# Reading a nanobody interface with SpoVG

How can a binder cover a greasy strip of helix while accommodating the charged side chains around it? That is the problem posed by this site on the putative septation protein SpoVG from Mycoplasmatota. The binder is a nanobody. All structures and binding effects described here come from computation, not experiment.

Target sequence: MQVTDVKIRKISGESRLRGVASITFDNSFVLNDIRVIEGARGIFIAMPSRKTTKGTFRDIAHPVNTETRQIIEECIKVKYQDLLDNPVEEEHEK

Starting nanobody: QVQLQESGGGLVQPGGSLRLSCAASGSISRLNWMGWYRQPPGKQREWVATIIKLGTLLYADSVKGRFAISRDNAKNTVYLQMNDLKPEDTAVYYCNAYRNNVRSWGQGTQVTVSS

This is the structural model for those sequences.
């Protein structure tokens, strides 16, 4: 399973949310709504989640091994760093 | 901080090929990623391609299928094979490396695609 594309939009606002990314695997499957978040130790990458009927959050998709998680995170960080250097589009948090 | 030196630029006709090289002053195996940017005449620098530490290759849409990034860790060198070159590929090409939130840039190499 190979990452074949990454897209990211910069988000501005009061929260720690810095961007929203999508990642495409094997030119065949896209995972949307990956969040780029400013944490205490720097940027971290949160998998897409949904709120359950009981009010908790559950990941819709996630990597199941460390290597895949590192690949996803590093690929998204490449595009996030490019976005910081050459901003194309911003959306405001609501 | 790693020092970077690009080479391999030049003048080529449309449809031609060039291979750029970027030699690093130290081990590239510890870098988070290395890649290529370009600055066309009168435009801001734009991303072209990146190879991450674990080996994944990423490309800008404008070069997918025509350009190929690769590396040789033993030589501490990253390459950009550019095929089917077009006039819009004319730019100064910069090598870039990223480690621990610090970017390093080379001095650039000129690529000119002209009939």
């Amino acid at each position: 399973m190979q990452v074949t594309d990454v897209k990211i939009r910069k988000i501005s606002g009061e929260s720690r949310l810095r961007g929203v990314a999508s990642i495409t695997f094997d030119n065949s499957f896209v995972l949307n709504d990956i969040r780029v978040i400013e944490g205490a130790r720097g940027i971290f990458i949160a998998m897409p989640s949904r709120k359950t009927t009981k009010g908790t959050f559950r990941d819709i998709a996630h990597p199941v091994n460390t290597e895949t998680r590192q690949i996803i995170e590093e690929c998204i960080k490449v595009k996030y760093q490019d976005l910081l250097d050459n901003p194309v589009e911003e959306e405001h948090e609501k | 901080q790693v020092q970077l030196q690009e080479s391999g630029g030049g003048l080529v006709q449309p449809g031609g090929s060039l291979r750029l090289s970027c030699a690093a002053s130290g081990s590239i195996s510890r870098l988070n990623w290395m890649g290529w940017y370009r600055q066309p005449p009168g435009k801001q620098r734009e991303w072209v391609a990146t190879i991450i530490k674990l080996g994944t290759l990423l490309y800008a849409d404008s070069v997918k299928g025509r350009f190929a990034i690769s590396r040789d860790n033993a030589k501490n060198t990253v390459y950009l094979q550019m095929n089917d070159l077009k006039p819009e590929d004319t730019a100064v090409y910069y090598c870039n490396a990223y480690r621990n939130n610090v970017r390093s840039w080379g001095q650039g190499t000129q690529v000119t695609v002209s009939s």

Numbering runs sequentially along each chain, without an antibody scheme. The target's helix presents nonpolar I71, C75 and V78 among E74, K77, K79, Q81, D82 and D85, with strand residues T4 to K7 alongside. The nanobody meets this surface with its three CDR loops and part of its framework.

Each mutant is made from, and compared with, the best design so far, called the incumbent. Substitutions are always in the binder.

## 1. T56V

Does T56V compromise recognition of the target? Yes, predicted recognition is poorer. In CDR2, threonine lies against target V3 and C75. Valine keeps C75 but trades V3 for I71, while binder I52 shifts from target I71 to E74, C75 and V78. Replacing a hydroxyl with a methyl may unsettle the loop's fit. T56 stays.

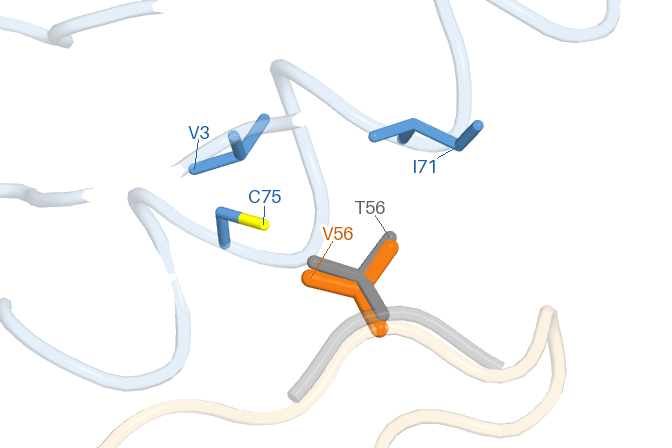
T56V near target V3, I71 and C75, with the old side chain gray, the new one orange and target residues blue. Dashes in these pictures mark polar contacts in a single prediction; the text counts only contacts that most of the models share.

## 2. L57K

Does L57K strengthen the binder's hold? Yes, predicted binding is stronger. Both side chains at this CDR2 position only graze target V3. Elsewhere, binder L58 gains contact with target V6, and binder K64 loses its hydrogen bond to the target's T4 backbone. Lysine may suit a largely exposed position better than leucine, though the contacts offer no clear explanation. This mutant becomes the incumbent.

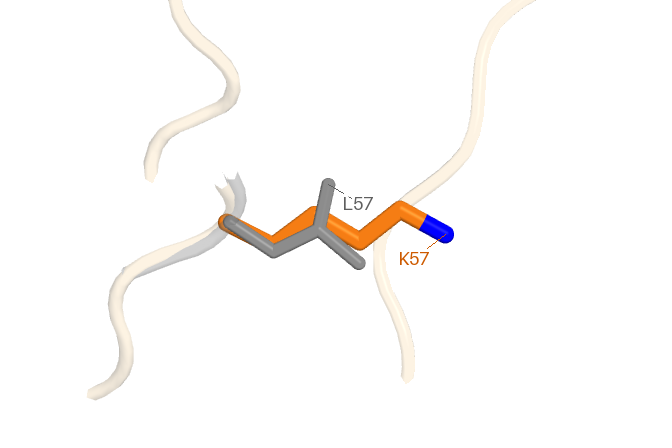
L57K, with no target residue close enough to be drawn.

## 3. T50N

Is T50N deleterious to binding? Yes, the prediction is unfavorable. Both residues at this CDR2 position rest against target V78, and binder I52 gains contact with target C75. A polar amide is plausibly a poorer neighbor for valine than threonine, which offers a methyl group. T50 stays.

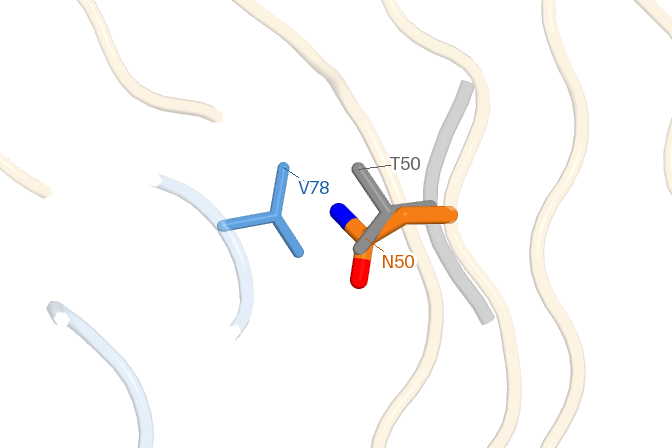
T50N beside target V78.

## 4. N32K and Y98I

Do N32K and Y98I together hurt binding? Yes, predicted binding suffers badly. In CDR1, lysine only brushes target E74, as asparagine does. In CDR3, isoleucine gives up tyrosine's hydrogen bond and packing with target Q81. Binder I52 and L58 also lose target I71 and V78, respectively, despite gains elsewhere. Lost packing may be responsible, but neither substitution can be singled out. Both are dropped.

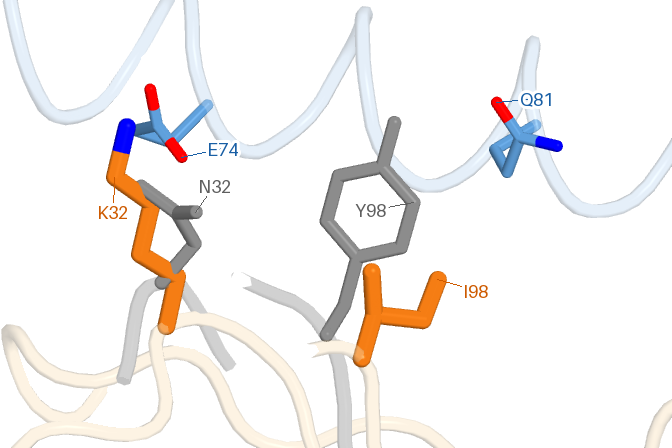
N32K and Y98I with target E74 and Q81.

## 5. N32K and L54W

Would the mutant with N32K and L54W be preferred over the incumbent? No, the incumbent is predicted to bind far better. K32 now forms a salt bridge with target E74, and tryptophan in CDR2 extends leucine's contact with target I71 to Q70 and E74. Binder Y98 loses its hydrogen bond to target Q81. These mostly attractive changes do not explain so large a loss, and the pair is discarded.

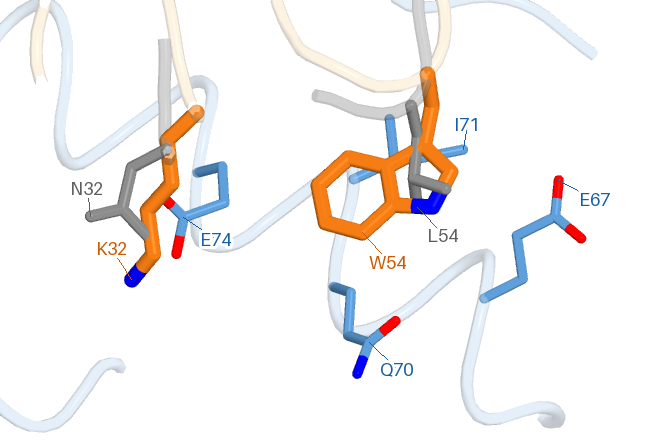
N32K and L54W with target E67, Q70, I71 and E74.

## 6. I52P and L58S

Do I52P and L58S compromise recognition? Yes, predicted recognition is severely compromised. In the incumbent's CDR2, I52 covers target I71 and E74, and L58 covers target V6, C75 and V78. The mutant cannot be placed reliably on the target. Proline constrains the backbone and serine removes nonpolar bulk, so either could be responsible. Neither is kept.

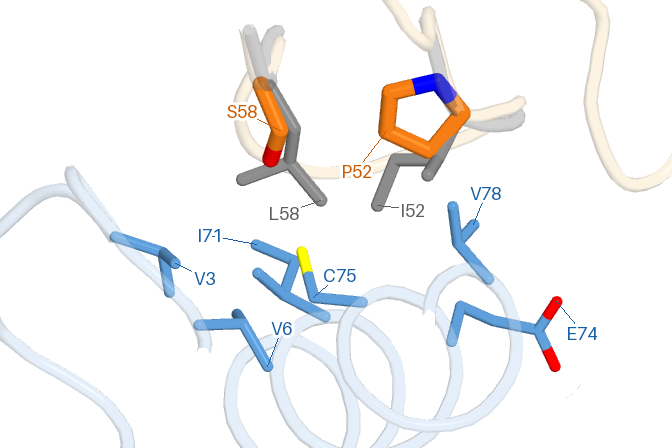
I52P and L58S, laid onto the earlier design's pose, with target V3, V6, I71, E74, C75 and V78.

## 7. N101R and R103T

Do N101R and R103T strengthen the binder's hold? Yes, the model favors this pair of CDR3 substitutions. N101 has no steady partner, and arginine there merely skims target G42. At 103, a threonine hydrogen bond replaces arginine's salt bridge and packing with target D85.

In the binder's framework, Y37 and R45 gain contacts with target N86, and K64 recovers its hydrogen bond to target T4, while W47 loses target D82. A shorter residue at 103 may let the framework settle differently, but this mutant cannot apportion credit. It becomes the incumbent, carrying L57K, N101R and R103T.

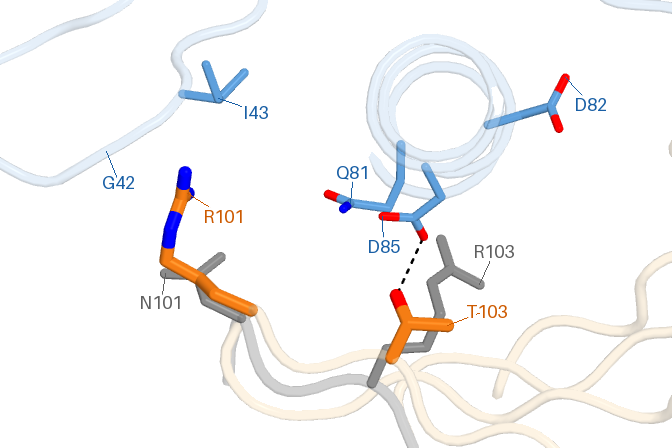
N101R and R103T with target G42, I43, Q81, D82 and D85.

## 8. I52N and T103G

Are I52N and T103G deleterious? Yes, they are predicted to be highly deleterious. In the incumbent, I52 touches target I71 and T103 hydrogen-bonds to target D85; the mutant has no dependable modelled position. Asparagine adds polarity beside a nonpolar patch and glycine removes a hydroxyl, potentially weakening both ends of the interface. Both are dropped.

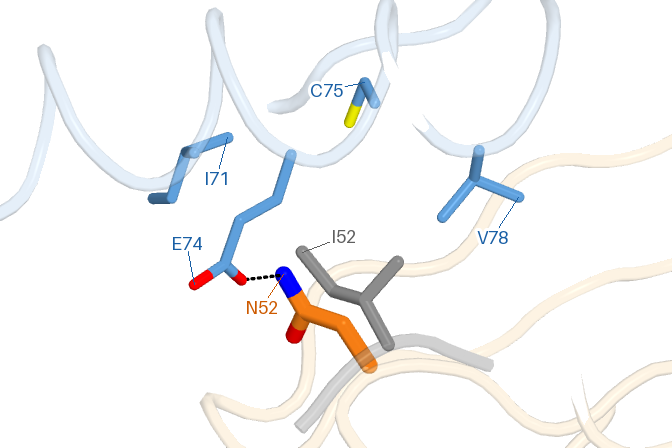
I52N with target I71, E74, C75 and V78.

## 9. I52T

Does I52T hurt binding? No, predicted binding is essentially unchanged. Threonine leaves target I71 to nestle against target E74 and hydrogen-bond with it. The backbones of binder K53 and L54 also bond to E74, while binder N32 loses its hydrogen bond there. New polar contacts apparently offset the lost ones, so position 52 need not be strictly nonpolar. The incumbent stands.

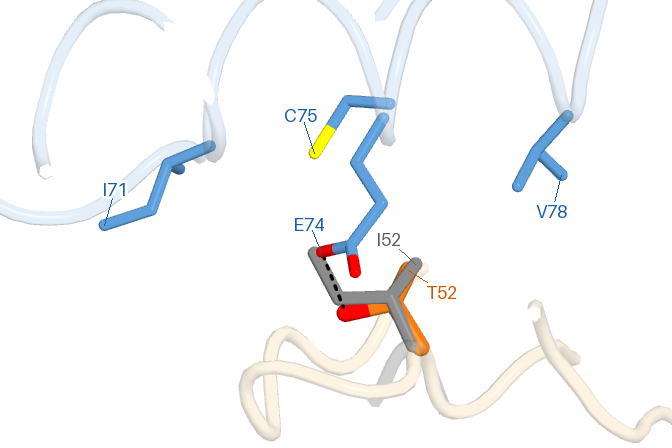
I52T with target I71, E74, C75 and V78.

## 10. I52V and Y98M

Would the mutant with I52V and Y98M be preferred? No, the incumbent is expected to bind much better. Valine touches target E74 instead of I71, without threonine's ability to hydrogen-bond. Methionine still contacts target Q81 but lacks tyrosine's ring and hydrogen bond. Binder N32 also releases target E74. Uncompensated losses may add up, though their shares are unknown. Neither substitution is kept.

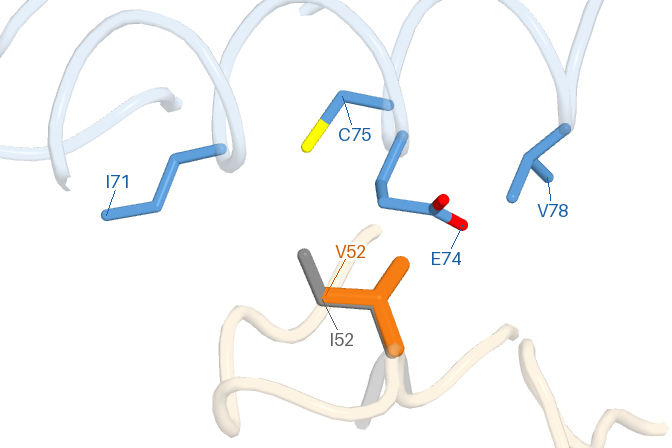
I52V with target I71, E74, C75 and V78.

## 11. N32H and L58F

Do N32H and L58F compromise recognition? Yes, predicted recognition falls sharply. Histidine loses asparagine's hydrogen bond to target E74. Phenylalanine keeps leucine's contacts with target V6 and C75 and adds V78 and K79, while binder W47 loses K79. The ring may crowd its neighbors, or the missing bond may matter. Both substitutions are discarded.

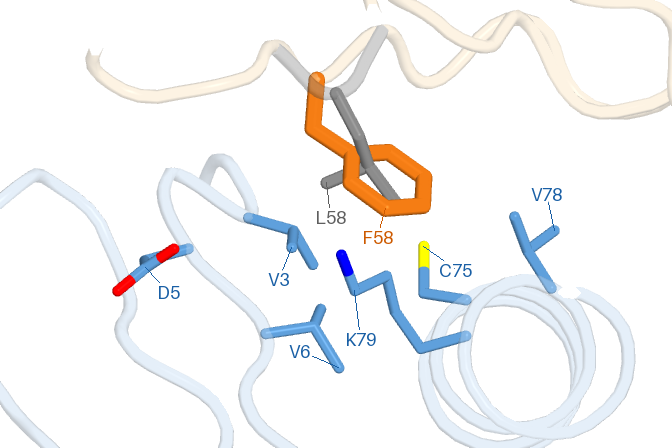
L58F with target V3, D5, V6, C75, V78 and K79.

## 12. Y98F

Does Y98F strengthen the binder's hold? No, predicted binding stays roughly where it is. Phenylalanine lies against target Q81 as tyrosine does, but without the hydrogen bond. The hydroxyl therefore seems dispensable. The ring may matter more, although the isoleucine and methionine mutants each carry another substitution. Y98 stays.

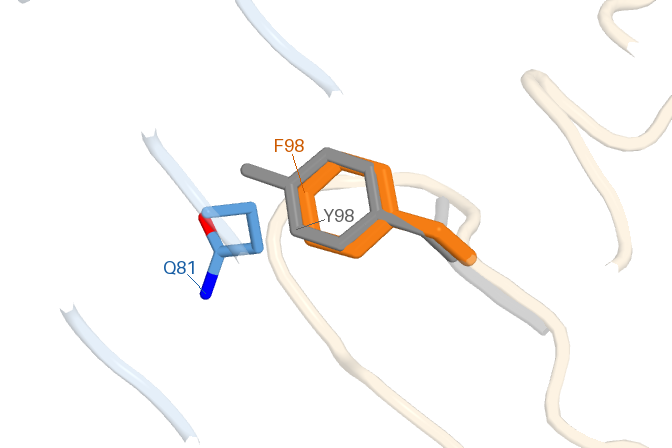
Y98F beside target Q81.

## 13. I52R

Is I52R deleterious? Yes, severely so in the prediction. Isoleucine rests on target I71, whereas the arginine mutant yields no trustworthy placement. Although target E74 offers an opposite charge nearby, a long, charged side chain probably cannot fit a space that accepts compact isoleucine or threonine. I52 stays.

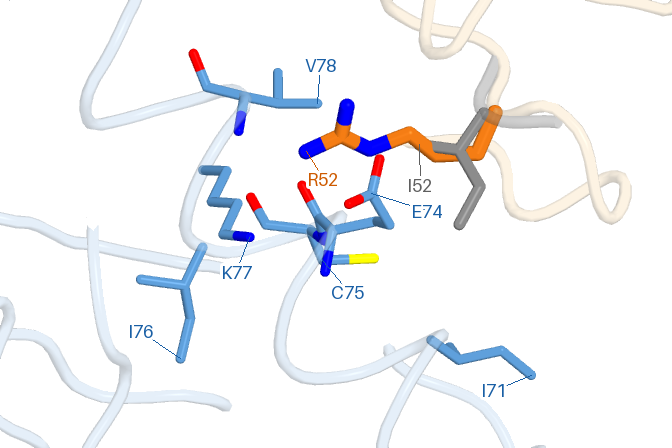
I52R, laid onto the earlier design's pose, with target I71, E74, C75, I76, K77 and V78.

## 14. K57F

Does K57F hurt binding? Yes, computed binding is much weaker. Like lysine, phenylalanine scarcely reaches target V3. Binder I52 slides from target I71 toward E74, C75 and V78, and binder N32 loses its bond to E74. Since lysine also outperforms leucine, this position seems to favor a polar side chain, perhaps through an indirect effect on CDR2. K57 stays.

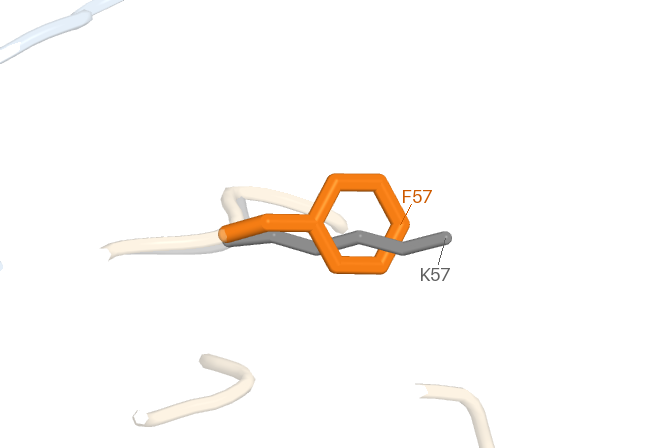
K57F, with no target residue near enough to be drawn.

## 15. W33Y

Would W33Y be preferred over the incumbent? No, the incumbent is predicted to bind better. Tryptophan in CDR1 spans target K77, V78 and Q81, whereas tyrosine keeps only V78. Binder N32 also loses its bond to target E74. The smaller ring apparently covers too little of the helix, and W33 stays.

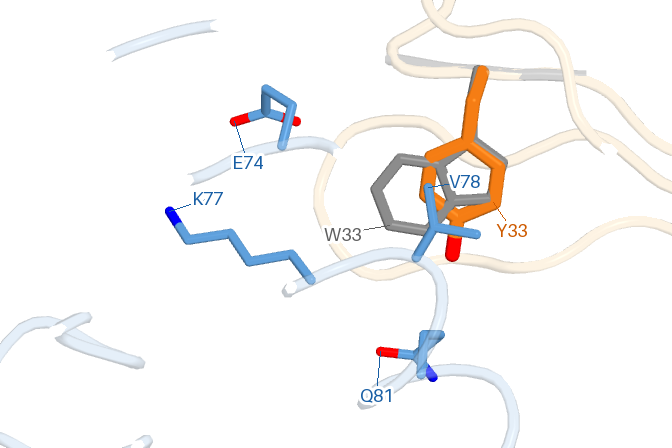
W33Y with target E74, K77, V78 and Q81.

## 16. N32R and R101V

Do N32R and R101V compromise recognition? No, predicted recognition is about the same. R32 replaces asparagine's hydrogen bond to target E74 with a salt bridge, but sits near the like charge of target K77, so attraction and repulsion may cancel. V101 gives up only a glancing contact with target G42. The incumbent stands.

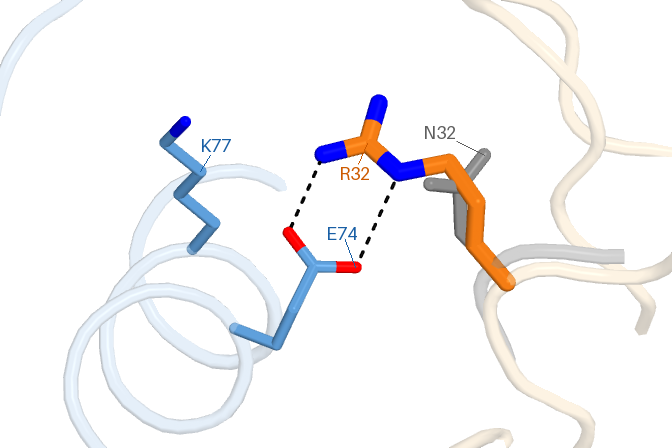
N32R with target E74 and K77.

## 17. L58I

Does L58I strengthen the binder's hold? No, computed binding hardly moves. Isoleucine keeps target V6 and C75 and adds V3 and V78. Binder I52 and T56 also gain contacts, while binder N32 loses its bond to target E74. Either aliphatic isomer seems to suit this nonpolar patch. L58 stays.

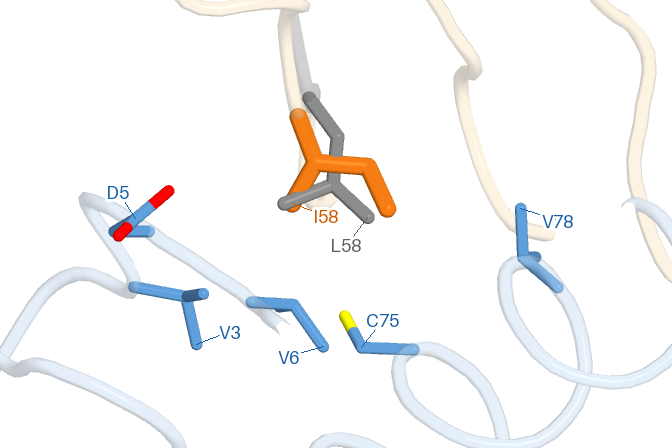
L58I with target V3, D5, V6, C75 and V78.

## 18. Y98F and R101N

Are Y98F and R101N deleterious? No, the pair is predicted to be neutral. F98 again keeps contact with target Q81 without a hydrogen bond, and N101 loses arginine's faint touch on target G42. Since Y98F alone is neutral, restoring asparagine seems to cost little, which points to R103T as the likelier source of the gain in mutant 7. The incumbent stands.

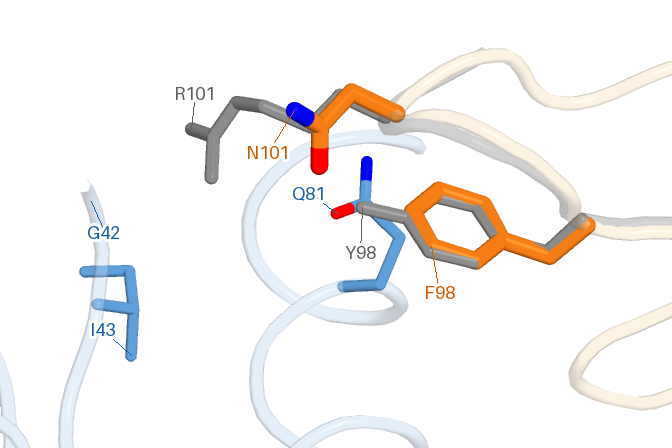
Y98F and R101N with target G42, I43 and Q81.

## 19. W33R and T103N

Do W33R and T103N hurt binding? Yes, predicted binding drops steeply. R33 keeps target V78 and forms a salt bridge with E74, but abandons K77 and Q81. N103 loses threonine's hydrogen bond to target D85. Binder Y37 also releases target D82, and binder N32 releases target E74. The salt bridge apparently cannot repay these losses, which cannot be assigned to either substitution alone. Both are dropped.

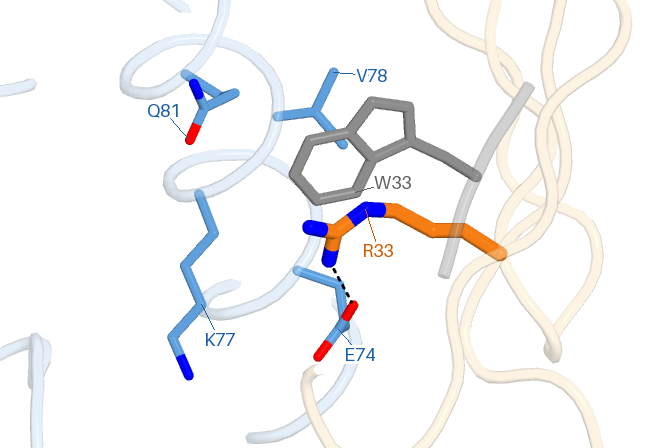
W33R with target E74, K77, V78 and Q81.

## What this target wants from a binder

The best design is mutant 7, carrying L57K, N101R and R103T. It is predicted to bind far better than the starting nanobody, with a confidently modelled interface.

Final nanobody: QVQLQESGGGLVQPGGSLRLSCAASGSISRLNWMGWYRQPPGKQREWVATIIKLGTKLYADSVKGRFAISRDNAKNTVYLQMNDLKPEDTAVYYCNAYRNRVTSWGQGTQVTVSS

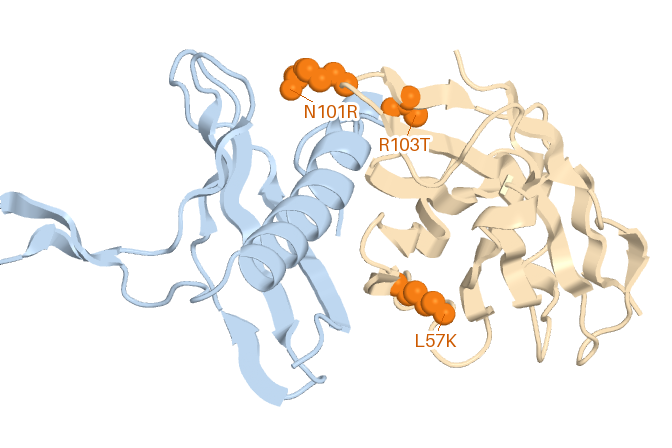
The final complex, with the target pale blue, the binder pale orange and side chains that differ from the start as orange spheres.

The predictions favor close coverage of the helix: a broad tryptophan at binder 33 over target K77, V78 and Q81, and threonines at 50 and 56 against target V78 and C75. Binder 52 accepts isoleucine or threonine, 58 accepts leucine or isoleucine, and 98 accepts tyrosine or phenylalanine. Binder L54 and W47 cover target I71 and K79.

Around this core, the favored design places lysine at 57 and a short hydrogen-bonding threonine at 103, facing target D85, while 101 appears permissive. Its framework supplies further polar contacts, untested by substitution: Y37 with target D82, R45 with N86, D61 with K7, and K64 with T4 and D5.

The predictions argue against arginine at 52, phenylalanine at 57, tyrosine at 33, asparagine at 50 and valine at 56. They also give no reason to pursue extra bulk or salt bridges to target E74 for their own sake, since no mutant that adds these is predicted to improve on the incumbent.